Designing a minibinder for F(420)H(2) dehydrogenase subunit C

A tryptophan on a helix marks one edge of this site on F(420)H(2) dehydrogenase subunit C from Methanomassiliicoccales. Nearby lie a glutamate and a long loop rich in nonpolar residues.

Target sequence: MKVIIYDKPDRSVEEVAGAIRSKFPNAEIATAPNRMVMKVKREEFLDVCTFMKDEMSFEHNSCVTPVDYMDHFTVVYHISSWANHIWAEVQVDLPRDDPTVDSVTPLWGGANWHEREAFDLMGVVFKGHPDLRRIMLPEEFKFHPLRKDFQVGRRV

Starting binder: GISEEYEESYEATKKVAEEKGLTLAQYILFAVGERYIRILRNPSDDSEFLIRKFIRFLRLFLKKILN

Predicted complex (target, then binder):
Amino acid sequence: MKVIIYDKPDRSVEEVAGAIRSKFPNAEIATAPNRMVMKVKREEFLDVCTFMKDEMSFEHNSCVTPVDYMDHFTVVYHISSWANHIWAEVQVDLPRDDPTVDSVTPLWGGANWHEREAFDLMGVVFKGHPDLRRIMLPEEFKFHPLRKDFQVGRRV
Amino acid sequence: GISEEYEESYEATKKVAEEKGLTLAQYILFAVGERYIRILRNPSDDSEFLIRKFIRFLRLFLKKILN
């Protein structure tokens, strides 16, 4: 009788990164033990995430955070594979004058509130989100107060 | 356009704040605070998650206005 060890990772981080690079050669991937940092073009982003979820067992999204660099936004996603013991950070650059990216809510329902938060505070638009509306600010406010160019008062 | 709507909303909100004797920052904090209080008075399964989002906003926004 063989004992099956269910906590062993199904794939190494190197195997996962290799699979992603093979299918998406434009993805920039840096690896470390049990983690990856990726930069993905907006046009491929949802396809990359879909591959990671469906084929590489990335079942969890814990963070969607926009970063304002004044000339563009970067949206930072934290997703993880518990089966492979891998934590991934995926970065997507968005043009400031069209800060739009596909929603990952079809992949991870937990992203729903994270994406609404990013929309509310920074004005990133997540295409395909089922109910993209403000959480914290009144709907009649059409500005996004955490943007670096939002003026709330004097800067000393 | 969207840009025009954004600027009109900003200026209208600033004017409302001034009429109330508040800075724009104070009025935004007031508006967010009212929504936060509604969550506390009407708890739901989402309340802890929402509370964390509100606390994160307050921390980041206060950091912004204090420089």
């Amino acid at each position: 009788m063989k004992v099956i060890i269910y906590d062993k990772p199904d794939r190494s981080v190197e195997e996962v990164a290799g699979a992603i690079r093979s299918k998406f050669p434009n993805a920039e991937i840096a690896t470390a033990p049990n983690r990856m940092v990726m930069k993905v073009k907006r046009e491929e982003f949802l396809d990359v995430c879909t591959f990671m979820k469906d084929e590489m067992s990335f079942e969890h999204n814990s963070c969607v955070t926009p970063v304002d660099y004044m000339d563009h936004f970067t949206v930072v996603y934290h997703i993880s594979s518990w089966a492979n013991h891998i934590w991934a950070e995926v970065q997507v650059d968005l043009p400031r004058d069209d800060p739009t990216v596909d929603s990952v809510t079809p992949l991870w329902g937990g992203a729903n509130w994270h994406e609404r938060e990013a929309f509310d505070l920074m004005g990133v638009v997540f295409k395909g989100h089922p109910d993209l509306r403000r959480i914290m600010l009144p709907e009649e406010f059409k500005f996004h107060p955490l943007r670096k160019d939002f003026q709330v008062g004097r800067r000393v | 356009g969207i840009s025009e709507e954004y600027e009109e909303s900003y200026e209208a909100t600033k004017k409302v704040a001034e009429e109330k004797g508040l800075t724009l920052a104070q009025y935004i904090l007031f508006a967010v605070g009212e929504r936060y209080i509604r969550i506390l008075r009407n708890p739901s399964d989402d309340s802890e998650f929402l509370i964390r989002k509100f606390i994160r906003f307050l921390r980041l926004f206060l950091k912004k206005i204090l420089n």

The binder has three helices and 67 residues. Mutations are made in the working design, the best binder so far. All structures and binding effects here come from calculation, not experiment.

Design 1. What does Tyr6Glu/Gln26Glu do? Tyr6, in helix 1, touches target Lys142 and His144; Gln26 has no steady contact.

Result: A predicted gain, and the new working design. Glu6 meets target Lys142 and Phe143. Negative charge may suit the nearby lysine, though neither mutation is tested alone.

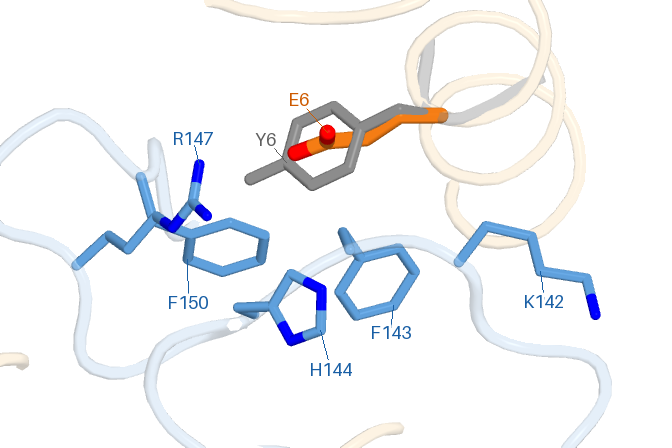
Tyr6Glu, with the old side chain gray and the new orange, near target Lys142, Phe143 and His144 in blue. Only one of the repeated predictions is pictured each time, with dashes for its possible hydrogen bonds; the discussion ignores those that don't recur across predictions.

Design 2. How does Tyr10Val/Ala25Leu/Arg35Val/Lys64Glu fare? Tyr10, Arg35 and Lys64, one per helix, hydrogen-bond to the target loop's backbone; Ala25 grazes target Val152.

Result: It ranks far worse, with no reliable placement on the target. Valine and glutamate side chains cannot donate those bonds, a likely cause.

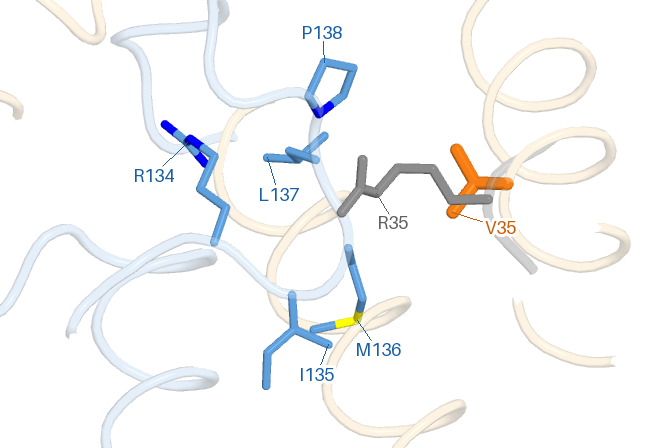
Arg35Val, overlaid on the earlier pose, near target Ile135, Met136 and Leu137.

Design 3. What about Phe54Tyr/Ile65Gln in helix 3? Phe54 rests against target Ile135 and Met136, and Ile65 against target Val152.

Result: A large predicted loss. Those contacts persist, and Tyr54 adds a hydrogen bond to target Ile135's backbone. Polar groups may be costly against these nonpolar surfaces.

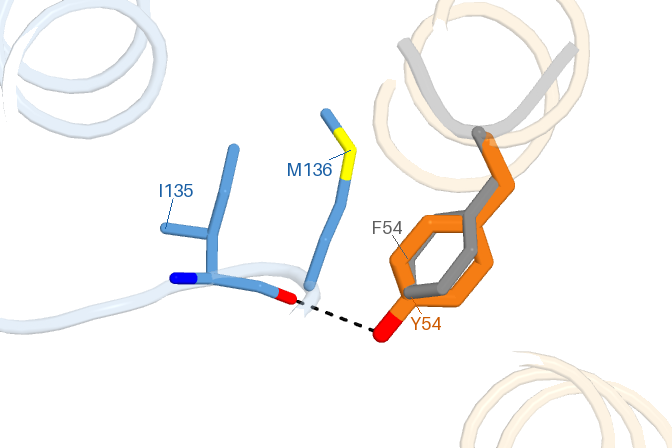
Phe54Tyr beside target Ile135 and Met136.

Design 4. What follows from Asp46Lys/Phe61Ala? Asp46 touches target Trp113, while Phe61 covers target Pro145, Leu146 and Val152.

Result: The design comes out far behind in the prediction, its position uncertain. Removing the ring probably leaves a gap, though the charge reversal may also matter.

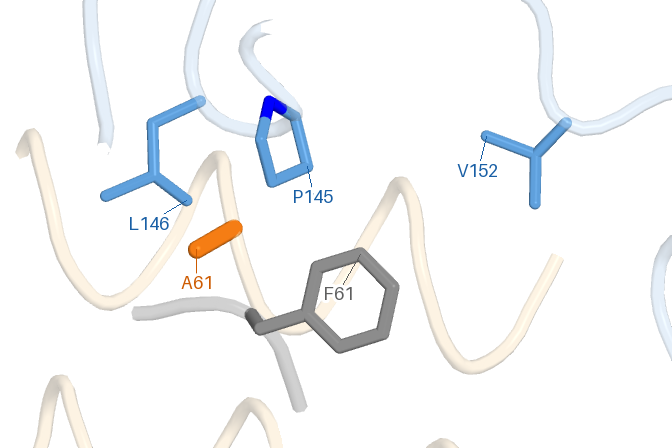
Phe61Ala with target Pro145, Leu146 and Val152.

Design 5. How does Ala31Asn/Asp46Pro/Phe54Met/Phe57Pro compare? On the target, Ala31 meets Pro138 and Phe141; Asp46 meets Trp113; Phe54 meets Ile135 and Met136; and Phe57 spans Leu121, Met136, Pro145 and Leu146.

Result: Far inferior by the score, it has no dependable binding mode. The prolines likely distort helix 3, and one replaces a central ring.

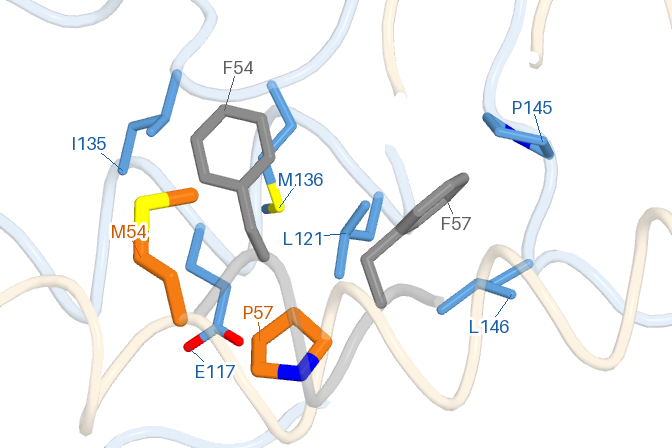
Phe57Pro/Phe54Met, overlaid on the earlier pose, near target Leu121, Ile135 and Met136.

Design 6. What does Glu4Pro/Val16Lys/Phe54Ile/Ile55Lys do? Only Phe54 steadily touches the target, at Ile135 and Met136.

Result: It ranks about the same and is not kept. Ile54 retains target Met136, while binder Leu50 and Lys53 reach target Ile135, perhaps compensating for the ring.

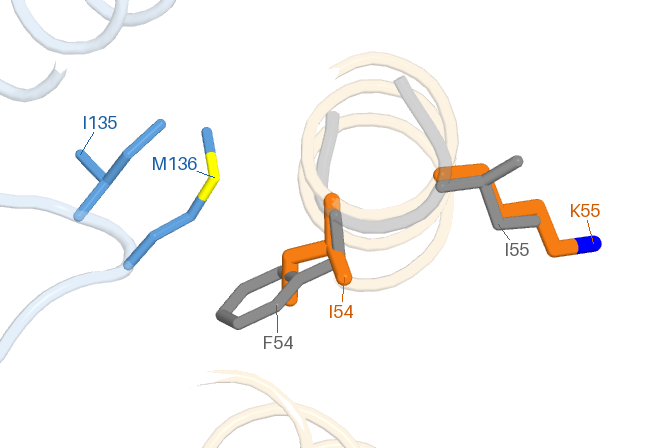
Phe54Ile/Ile55Lys with target Ile135 and Met136.

Design 7. What about Glu11Arg/Thr23Lys/Leu50Ile/Leu60Gln? The first two positions lack steady contacts; the leucines touch target Trp113 and Leu146, respectively.

Result: The prediction is about level, so the working design stays. Ile50 and Gln60 keep those partners, suggesting some tolerance, and Arg11 reaches target Val156.

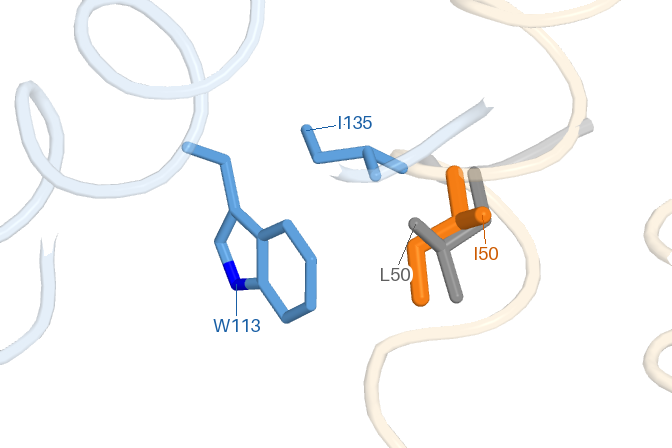
Leu50Ile beside target Trp113 and Ile135.

Design 8. How does Lys53Gln/Phe57Leu fare? Lys53 forms a salt bridge with target Glu117 and a hydrogen bond with target His114; Phe57 fills the patch around target Met136.

Result: A large predicted loss, with no trustworthy pose. Glutamine lacks the charge and leucine is smaller than the ring; either could be responsible.

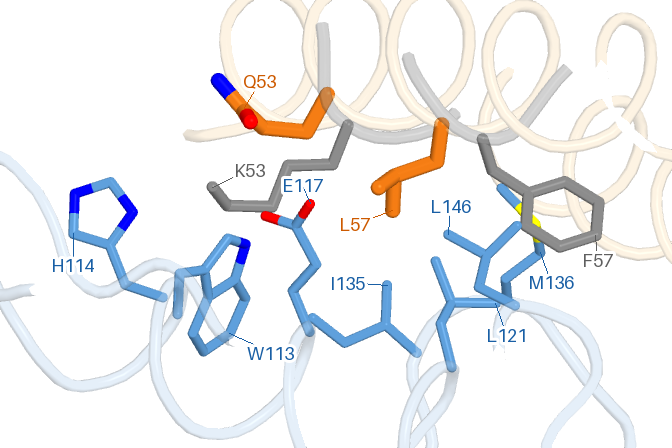
Phe57Leu/Lys53Gln near target His114, Glu117, Leu121 and Met136.

Design 9. What follows from Ser9Asp/Arg35Tyr/Lys53Arg/Lys64Val? Ser9, Arg35 and Lys64 all bond to the target loop's backbone, and Lys53 pairs with target Glu117.

Result: It ranks far worse and cannot be placed reliably. Arg53 preserves the charge, so lost backbone bonds or a poorer fit are likelier explanations.

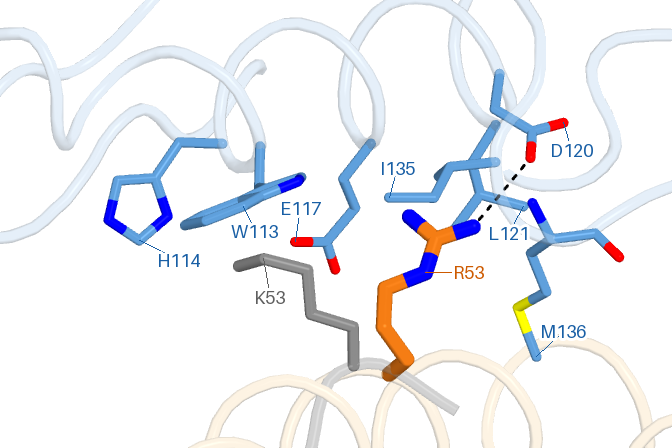
Lys53Arg near target Trp113, His114 and Glu117.

Design 10. What does Gly1Ala/Glu6Arg/Ser9Asn/Phe61His do? Gly1 has no steady partner, Glu6 and Ser9 touch target Lys142, and Phe61 covers the patch around target Leu146.

Result: The prediction puts it far behind, with its placement unresolved. Arginine may repel the target's lysine, and histidine may be too polar for the patch.

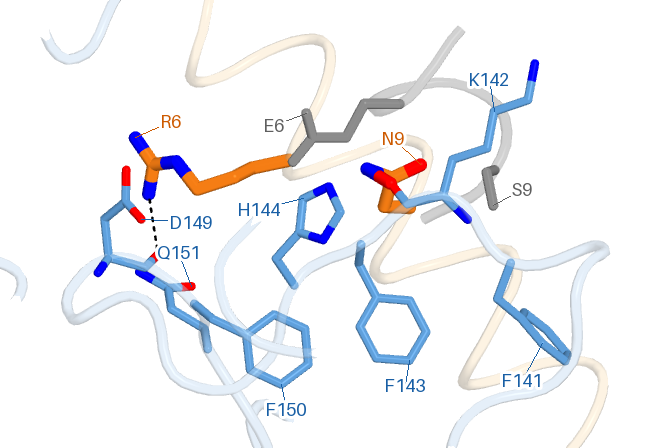
Ser9Asn/Glu6Arg near target Phe141, Lys142 and Phe143.

Design 11. How does Tyr10Phe/Ala31Tyr compare? Tyr10 touches target Phe150 and bonds to target Gln151's backbone; Ala31 sits against target Pro138 and Phe141.

Result: It is inferior by the score. Phe10 lacks the hydroxyl and loses that bond. Tyr31 meets target Leu137 and Pro138, but binder Tyr27 and Ile28 lose contacts, possibly through crowding.

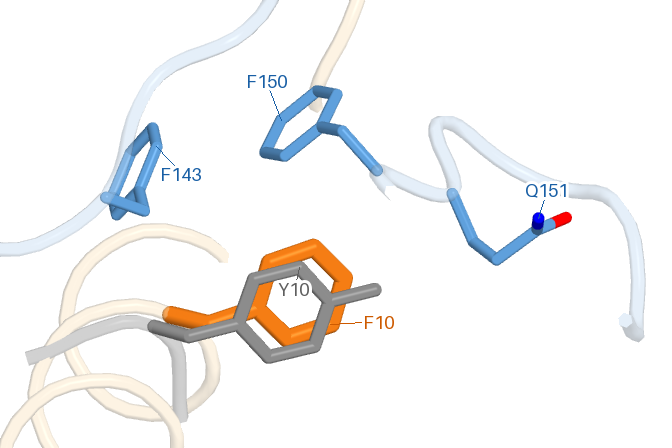
Tyr10Phe with target Phe143, Phe150 and Gln151.

Design 12. What about Tyr10Arg/Phe49Met/Phe54Ile/Ile65Val? Tyr10 bonds to target Gln151, Phe49 currently lacks steady contact, Phe54 touches target Ile135 and Met136, and Ile65 touches target Val152.

Result: It ranks better and becomes the working design. Arg10 keeps the backbone bond, Met49 reaches target Trp113, and Ile54 and Val65 retain target Met136 and Val152. Binder Glu6 gains a salt bridge with target Arg147. The added contacts may explain the gain, but no single mutation can be credited.

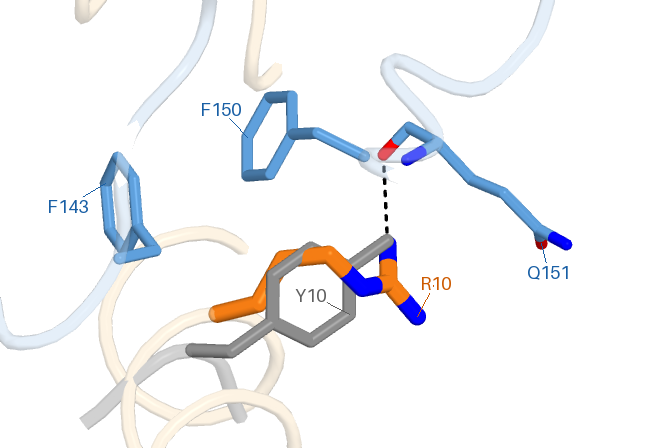
Tyr10Arg with target Phe143, Phe150 and Gln151.

Design 13. How does Ala25Arg/Ile54Tyr fare? Ala25 brushes target Val152, and Ile54 lies against target Met136.

Result: A predicted loss, although both new side chains bond to the target backbone. Arg25 approaches target Arg155, suggesting repulsion, and Tyr54 may displace binder Leu50 and Lys53, which lose target Ile135.

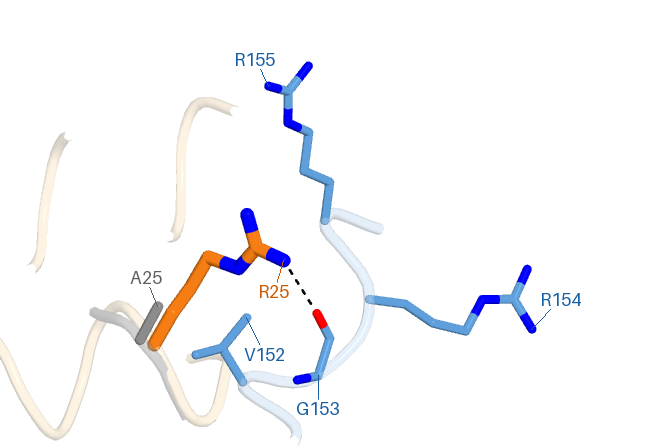
Ala25Arg near target Val152, Gly153 and Arg155.

Design 14. What follows from Glu5Trp/Glu6Asp/Val32Glu/Arg56Gln? Glu5 touches target Lys142, and Val32 grazes target Met136 and Leu137. Glu6 and Arg56 form salt bridges with target Arg147 and Glu117.

Result: It is far inferior by the score, and no convincing complex emerges. Disrupted salt bridges and a charge beside nonpolar residues are plausible causes.

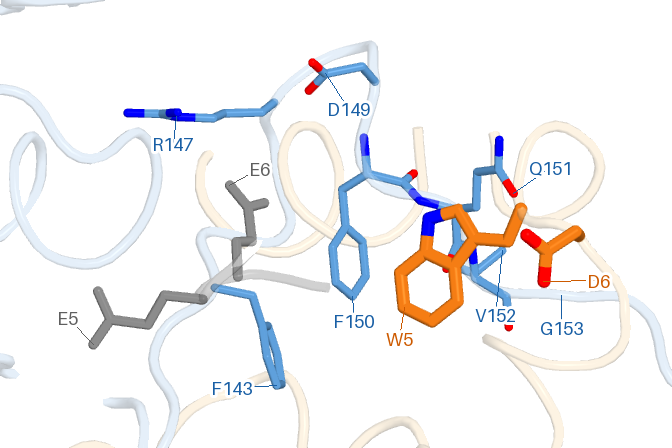
Glu6Asp/Glu5Trp, overlaid on the earlier pose, near target Phe143 and Arg147.

Design 15. What does Ile37Glu/Leu60Val do? Ile37, in helix 2, has no steady target contact; Leu60 touches target Leu146.

Result: It comes out ahead in the prediction and is carried forward as the working design. Val60 keeps the same partner and Glu37 gains none, so the contacts do not explain why.

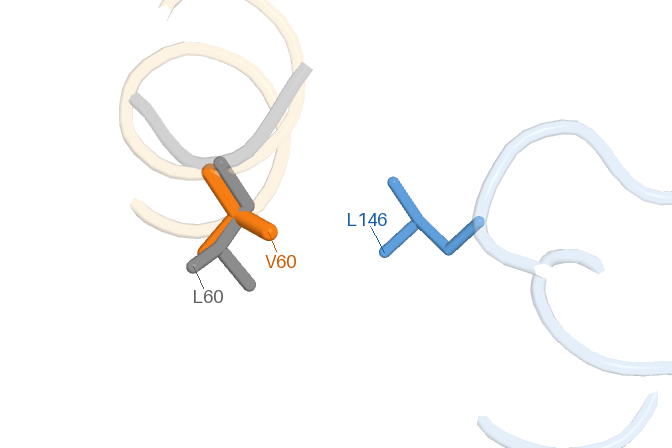
Leu60Val beside target Leu146.

Design 16. What about Gly21Trp/Ala25Phe? Gly21, in a loop, lacks a steady partner, and Ala25 only just reaches target Val152.

Result: A large predicted loss. Both rings meet target Val152, but the binder shifts and helix 1 loses bonds to target Lys142 and Arg147. The added bulk probably forces the shift.

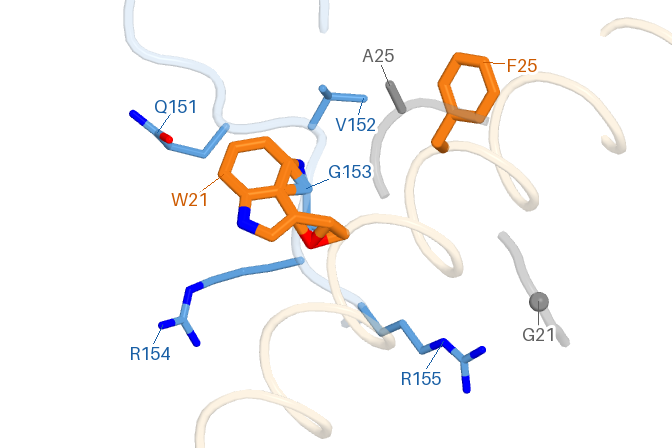
Gly21Trp/Ala25Phe near target Val152 and Arg154, with the old binder overlaid on the new pose.

Design 17. How does Glu6Arg/Asn67Ala compare? Glu6 pairs with target Arg147, while terminal Asn67 brushes target Arg154.

Result: It ranks worse. Neither new residue holds a target contact, and binder Glu5 and Ser9 lose target Lys142. The broken salt bridge likely outweighs bonds gained elsewhere.

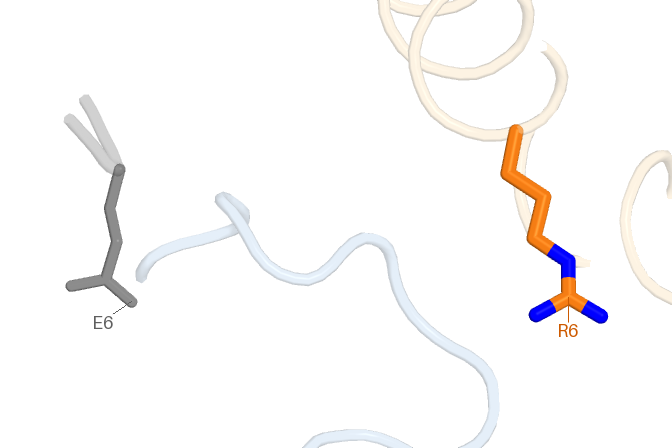
Glu6Arg, with the old binder overlaid on the new pose.

Design 18. What follows from Met49Glu/Leu50Ala? Both residues lean on target Trp113, and Leu50 also on target Ile135.

Result: The design comes out behind in the prediction. Both replacements still touch the tryptophan, but Ala50 misses the isoleucine. Less nonpolar cover is a plausible reason.

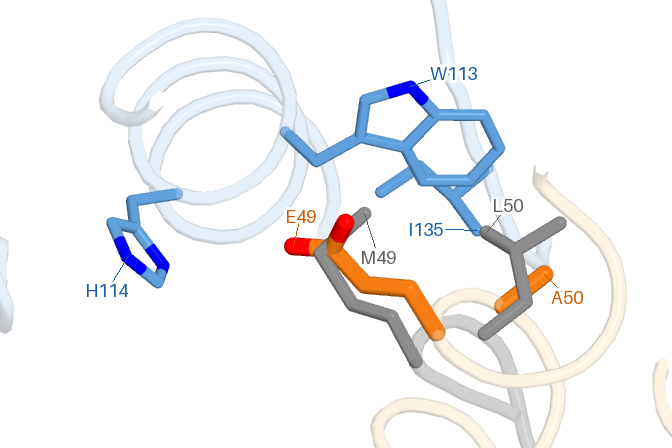
Leu50Ala/Met49Glu with target Trp113, His114 and Ile135.

Design 19. How does Gly21Asp/Leu22Pro/Arg35Tyr/Val60Ser fare? The two loop residues lack steady contacts, Arg35 bonds to target Ile135's backbone, and Val60 touches target Leu146.

Result: It ranks far worse. Tyr35 and Ser60 stay in contact, but the backbone bond disappears, as do helix 1's bonds to target Lys142 and Arg147. These losses may act together.

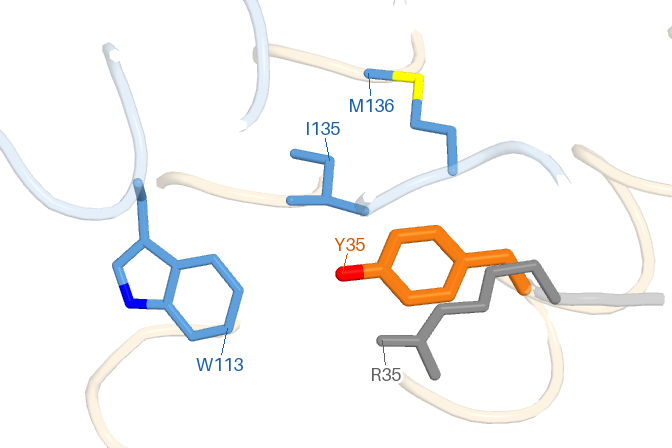
Arg35Tyr near target Trp113, Ile135 and Met136.

Design 15 is the best overall and ranks far better than the start. It carries Tyr6Glu/Tyr10Arg/Gln26Glu/Ile37Glu/Phe49Met/Phe54Ile/Leu60Val/Ile65Val.

Final binder: GISEEEEESREATKKVAEEKGLTLAEYILFAVGERYERILRNPSDDSEMLIRKIIRFLRVFLKKVLN

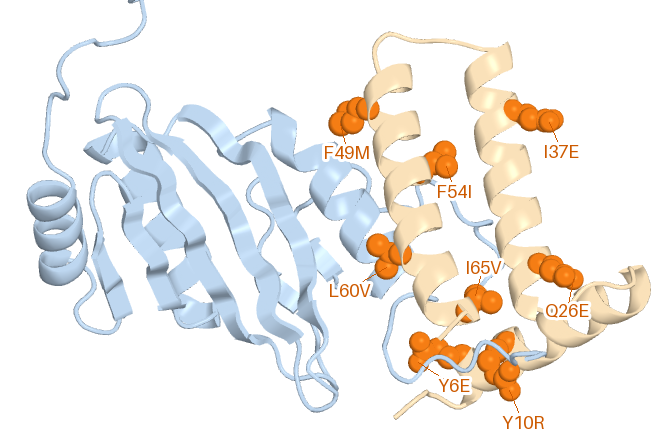
The final complex, with the target pale blue, the binder pale orange and the mutated side chains as orange spheres.

The predictions favor a nonpolar face on helix 3: Phe57 and Phe61 over target Pro145 and Leu146, Met49 and Leu50 against target Trp113, and modest aliphatic side chains at 54, 60 and 65. Around it they favor matched charges, with Lys53 and Arg56 facing target Glu117 and Glu6 facing target Arg147, plus hydrogen-bond donors at binder positions 9, 10, 35 and 64 for the target loop's backbone.

They disfavor bulk at binder positions 21, 25 and 31, arginine at 6, tyrosine at 35 or 54, and proline in helix 3. Because every design combines mutations, these preferences remain inferences.